Designing a nanobody against a HigA antidote protein

The target is a HigA family addiction module antidote protein from the Terrabacteria group.

Target sequence: MNIMANIRRFHPGMYIKETLEAMEMTAREFSARTGIYERTLSAIINGNEDITFDIAYKLSLYFYNSVNYWTNLQNQYNLYTYEIESEKEL

Starting nanobody, numbered sequentially along the chain: QVKLEESGGGLVQAGGSLRLSCAASGSIDIINVMGWFRQAPGKEREFVADILIGTGSTYYADSVKGRFTIYRDNYKNTVYLQMNSLKPEDTAVYYCNAFVFDTIKLYWGQGTQVTVSS

Every structure and binding outcome here is a computational prediction, not a measurement.

Q: In which direction does Y59R in the binder push predicted binding?

A: Downward. Y59, in CDR2, rests against the target's R33, and with arginine there the binder has no reliable placement. Putting one positive charge beside another is a plausible cause. The starting nanobody remains the parent sequence, the one on which changes are made.

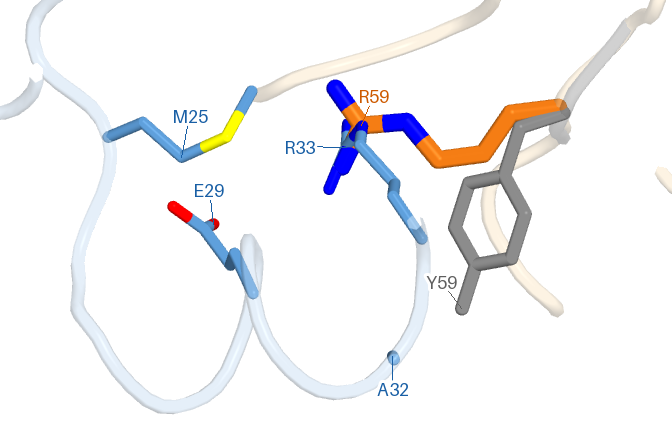
Y59R overlaid on the parent's pose, with the old side chain gray, the new one orange, and target residues M25, E29, A32 and R33 blue. In every panel, a dashed line is a polar contact in that particular model; the text follows the consensus of the predictions, so the two can differ.

Q: If we swap in F99L, does the binder hold onto the target any differently?

A: Yes, it is predicted to lose much of its hold. F99, in CDR3, covers the target's helical residues T19, A22 and M23. The leucine design finds no convincing fit, suggesting that a smaller hydrophobic group cannot replace the broad ring.

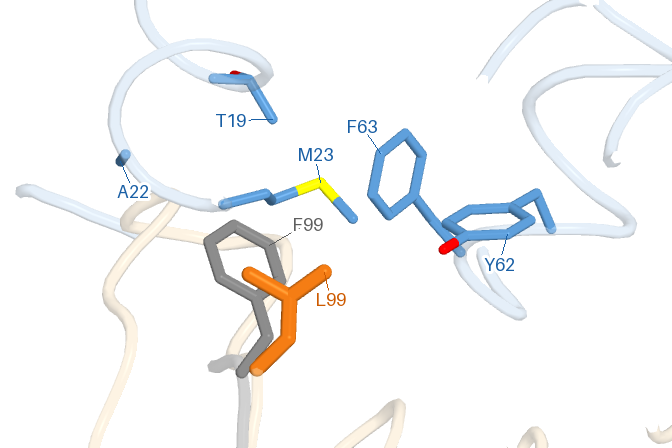
F99L overlaid on the parent's pose, near target T19, A22 and M23.

Q: Does L52Y + F99Y + D102A impair binding?

A: Yes, predicted binding is severely impaired. In the parent, L52 in CDR2 touches target Y62, F99 covers the helix, and D102 in CDR3 has no lasting partner. The new complex is too uncertain to interpret. Extra bulk at 52 or a buried hydroxyl at 99 could hurt, but neither change is isolated.

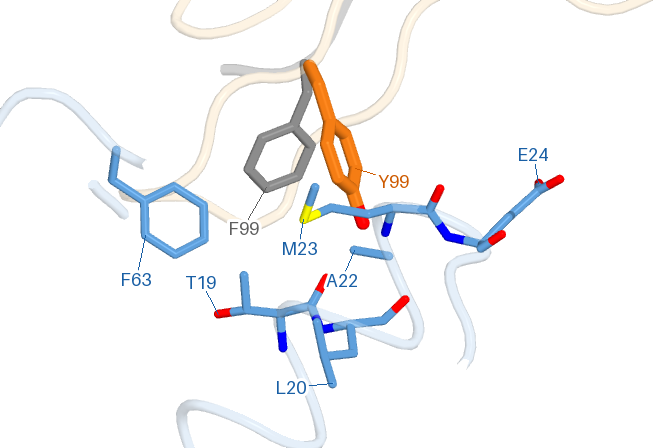
F99Y overlaid on the parent's pose, near target T19, A22, M23 and F63.

Q: What does F101P do to affinity for the target?

A: It lowers predicted affinity sharply. F101, in CDR3, nestles among target Y15, T19, F63, Y69 and W70, and proline leaves the binder without a dependable position. It probably fills this largely aromatic pocket poorly, and it also constrains the loop and removes a backbone NH.

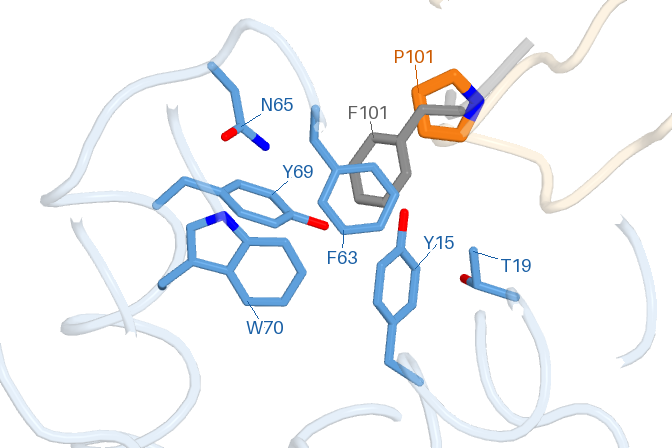
F101P with target Y15, T19, F63, Y69 and W70.

Q: What's the binding outcome of N32R + T103S + I104L?

A: A large predicted reduction. N32, in CDR1, hydrogen-bonds to the backbone of target F63. In CDR3, I104 leans on target Y15, while T103 makes no consistent contact. No clear binding mode emerges afterward. Arginine may be too long to keep the hydrogen bond, though any of the changes could contribute.

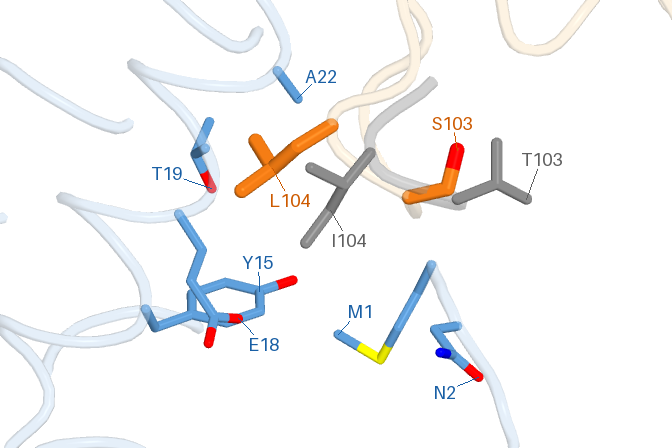
I104L and T103S overlaid on the parent's pose, near target Y15, E18 and T19.

Q: Where does the L52M design stand relative to the parent sequence?

A: Behind it in predicted binding. Leucine sits against target Y62, whereas the methionine design cannot be placed with confidence. Both are hydrophobic, so leucine's compact, branched shape may be what suits this ring.

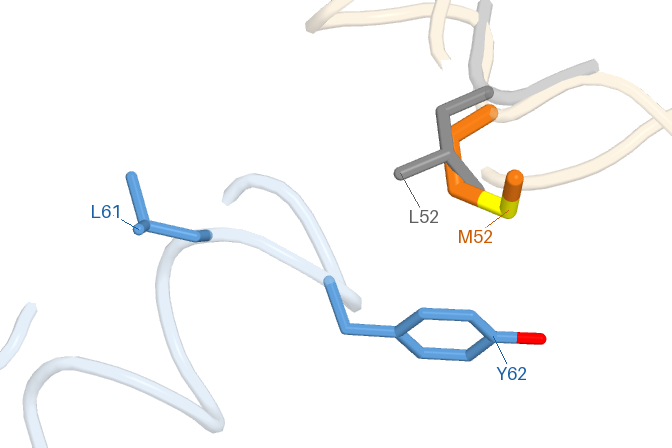
L52M with target L61 and Y62.

Q: In which direction does G54F push predicted binding?

A: Strongly upward. Glycine at this CDR2 position only grazes Y64 in a target loop, while phenylalanine packs against it. The added ring likely buries aromatic surface that glycine leaves unused. This design becomes the parent sequence.

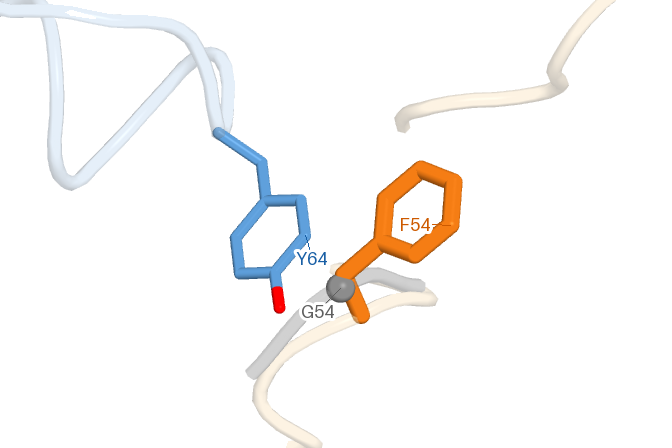
G54F with target Y64.

Q: If we swap in L52I + Y59R + F101H, does the binder hold on any differently?

A: Yes, its modelled hold is far weaker. The parent has L52 on target Y62, Y59 on target A32 and R33, and F101 in the aromatic pocket. The new contacts cannot be assigned reliably. Y59R already hurts alone, and polar histidine may suit the pocket poorly.

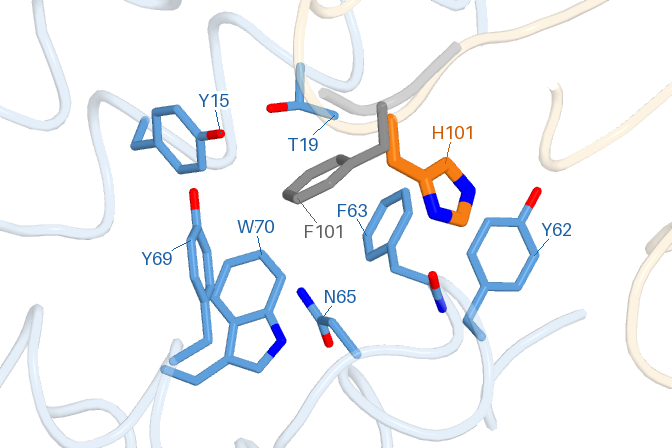
F101H overlaid on the parent's pose, near target Y15, F63, Y69 and W70.

Q: Does F54Y + D102L + L106S impair binding?

A: Yes, heavily, according to the prediction. Y54 keeps the contact with target Y64, and L102 gives up only a faint touch on target M1. In CDR3, S106 trades leucine's packing on target M23 and E24 for a hydrogen bond to the backbone of A22. Binder W108 gains target E24, while F101 loses target T19. The lost packing may outweigh these gains, but the changes cannot be separated.

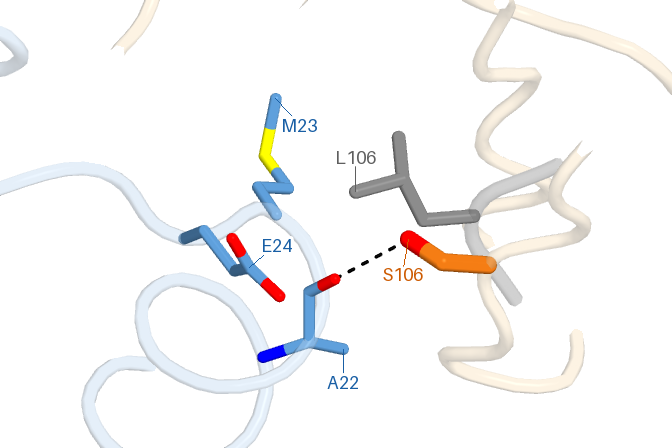
L106S with target A22, M23 and E24.

Q: What does Y59R do to affinity now that the parent carries F54?

A: It greatly lowers predicted affinity. Tyrosine lies against target A32 and R33. Arginine forms a salt bridge with target E29, hydrogen-bonds to the backbone of M23 and touches M25, but also presses against the like-charged R33. Binder V33 moves from target Y62 to M23, and binder F47 and I104 lose target R33 and T19, respectively. The new salt bridge apparently cannot pay for the repulsion and the shifted interface.

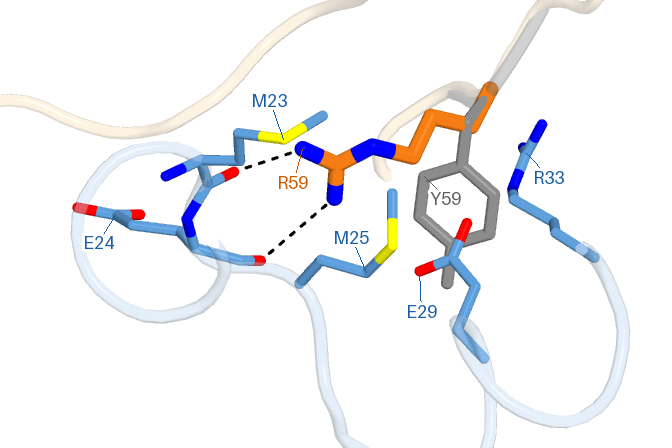
Y59R with the parent overlaid on the new pose, near target M23, M25, E29 and R33.

Q: What's the binding outcome of Y59R + F99H + F101W?

A: A steep predicted reduction. The side chains facing target R33, the helix around M23 and the aromatic pocket all change, and no trustworthy complex results. Beyond the arginine's charge, histidine may be too polar and tryptophan too bulky.

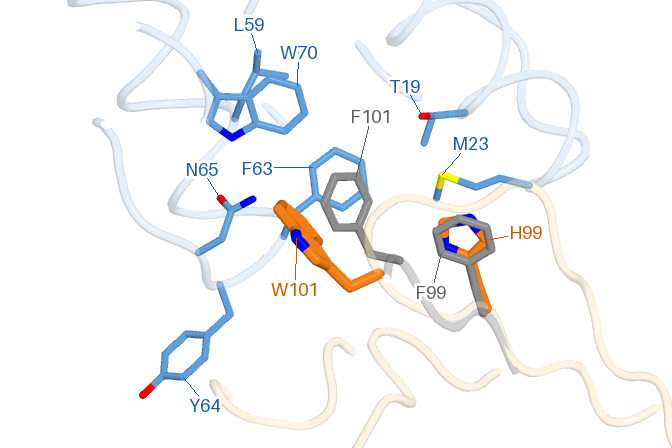
F101W and F99H overlaid on the parent's pose, near target T19, M23, F63 and W70.

Q: Where does F54I + F99I + F101L stand relative to the parent sequence?

A: Far behind in predicted binding. The rings on target Y64, on the helix and in the pocket all become smaller aliphatic groups, leaving the binder's position unresolved. Hydrophobicity alone seems insufficient, though this does not show that every ring is needed.

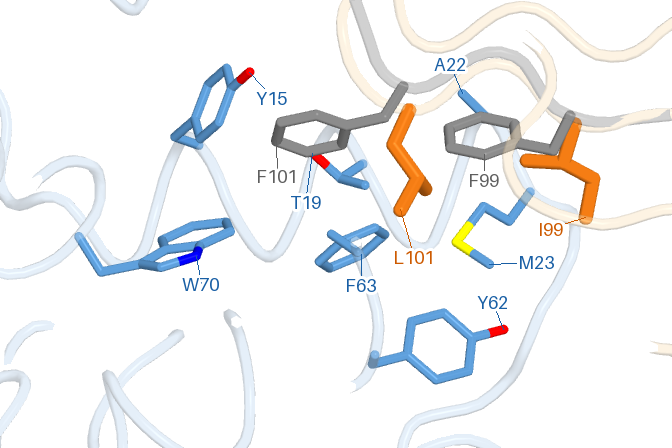
F101L and F99I overlaid on the parent's pose, near target T19, M23, F63 and W70.

Q: In which direction does I28T + F101I + L106K push predicted binding?

A: Upward. I101 lets go of target Y15 but keeps T19, F63, Y69 and W70, and its backbone now hydrogen-bonds to Y69. K106 lies along target A22 and M23, hydrogen-bonds to the M23 backbone and forms a salt bridge with E24. Lysine seems well suited here, offering a hydrocarbon stem and a charged tip where leucine offers only packing. Position 28, in CDR1, has no steady contact either way.

Elsewhere, binder F37, F99 and I104 gain target E24, F63 and E18, respectively, while binder V33, F47 and Y59 lose target Y62, R33 and A32. No single change can take the credit, and all three enter the parent sequence.

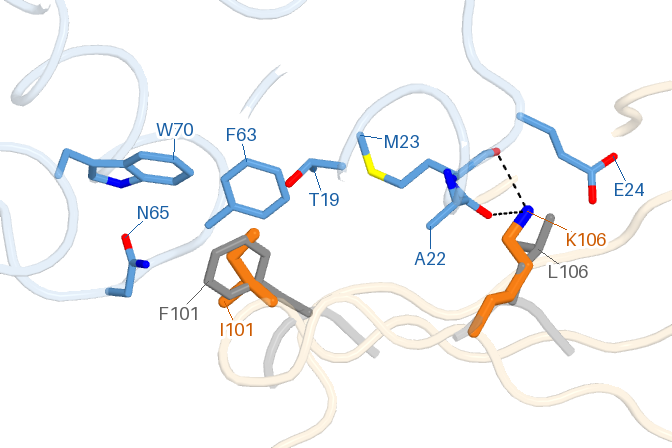
F101I and L106K with target T19, A22, M23, E24, F63 and W70.

Q: If we swap in F99V, does the binder hold on any differently?

A: Yes, its predicted grip is much weaker. F99 spans target T19, A22, M23 and F63, while valine reaches only M23. Binder I101 also loses its packing and hydrogen bond with target Y69, and I104 loses target T19. The ring appears to help seat its CDR3 neighbours.

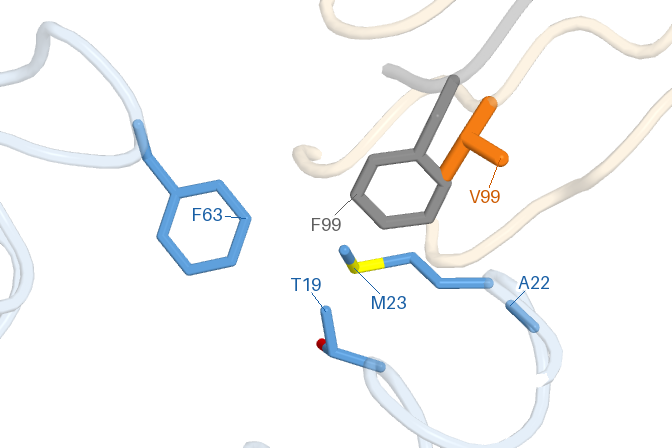
F99V with target T19, A22, M23 and F63.

Q: Does L52V + F54E + Y59N impair binding?

A: Yes, computed binding suffers badly. V52 still meets target Y62, and E54 still meets Y64. N59 keeps target R33 but loses Y62, which binder V33 picks up. These modest shifts do not explain so large a drop, though smaller or more polar side chains may cover the target's tyrosines less well.

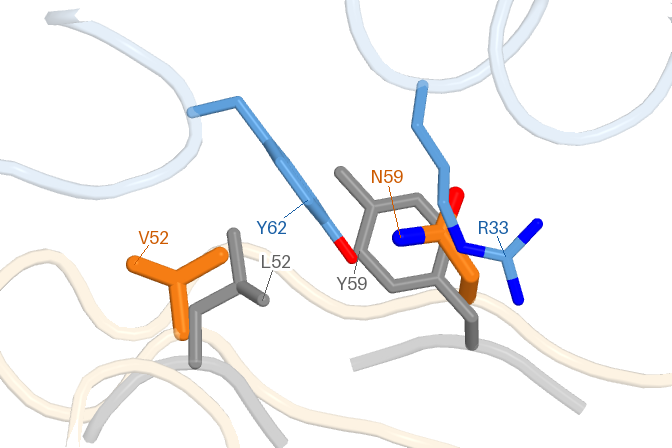
Y59N and L52V with target R33 and Y62.

Q: What does D50G + F54T + Y59R do to affinity?

A: It lowers expected affinity drastically. These CDR2 changes remove D50's salt bridge to target R33, the ring on target Y64, and the tyrosine spanning target R33 and Y62. No credible arrangement is found. Removing a negative charge near R33 while adding a positive one is probably part of the cost.

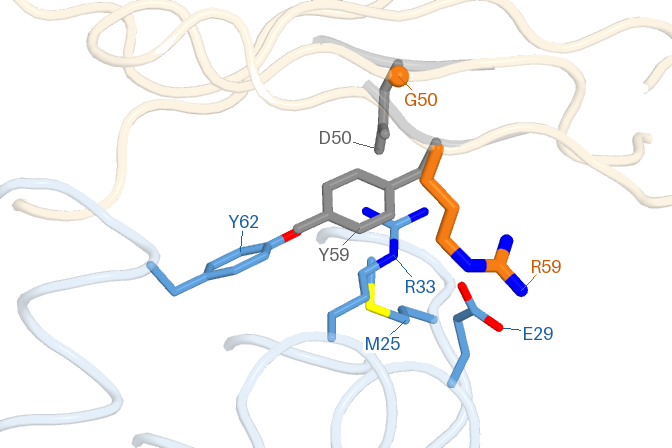
Y59R and D50G overlaid on the parent's pose, near target E29, R33 and Y62.

Q: What's the binding outcome of T55S?

A: No meaningful predicted shift. T55, in CDR2, only brushes target L61 and Y64. Serine has no lasting contact, and binder I104 regains target Y15. Threonine's methyl group seems to matter little, and the parent sequence is kept.

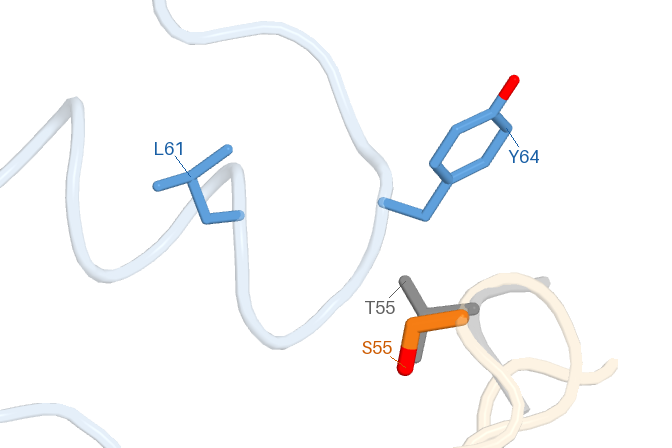
T55S with target L61 and Y64.

Q: Where does the I104V design stand relative to the parent sequence?

A: About level in predicted binding. Isoleucine touches target E18 and T19, while valine touches Y15 and T19, apparently an even trade between similar branched side chains. The parent keeps I104.

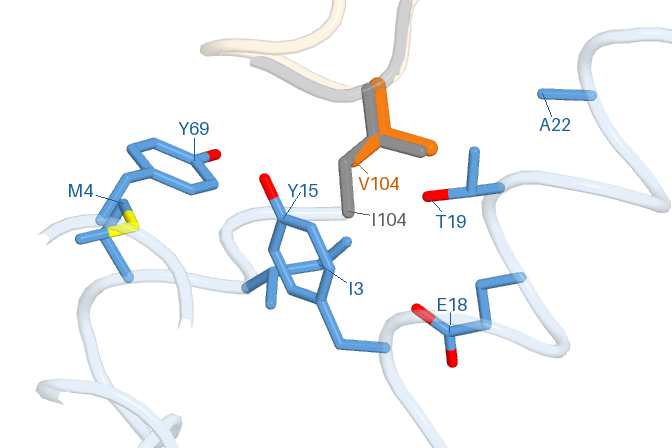
I104V with target Y15, E18 and T19.

The best design overall carries I28T + G54F + F101I + L106K and is predicted to bind far better than the starting nanobody.

Final sequence: QVKLEESGGGLVQAGGSLRLSCAASGSTDIINVMGWFRQAPGKEREFVADILIFTGSTYYADSVKGRFTIYRDNYKNTVYLQMNSLKPEDTAVYYCNAFVIDTIKKYWGQGTQVTVSS

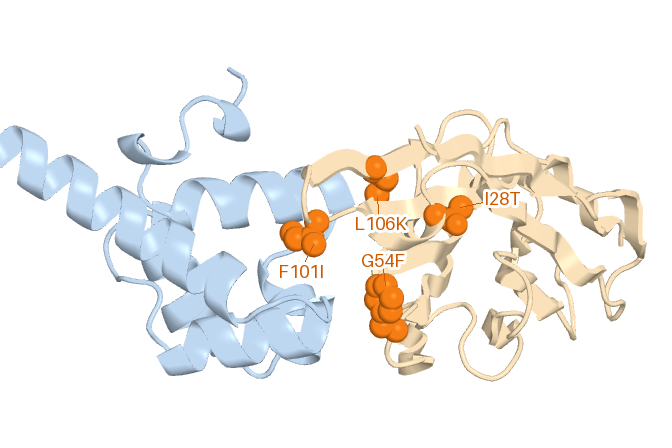
The final complex, with the target pale blue, the binder pale orange and side chains that differ from the start as orange spheres.

For this target, the predictions favor a binder built around two phenylalanines: F99 across the target's T19, A22, M23 and F63, and F54 against its Y64. The aromatic pocket accepts phenylalanine or isoleucine at binder position 101. Lysine at 106, favored as part of a combined change, can both pack on the helix and join framework R45 in pairing with target E24. Leucine at 52 suits target Y62, binder D50 and Y59 meet target R33 with an opposite charge and a ring, and binder N32 hydrogen-bonds to the target backbone.

Conservative changes at binder positions 55 and 104 appear tolerated. The predictions disfavor smaller aliphatic side chains at 99, proline at 101, methionine at 52 and arginine at 59, beside the target's own R33.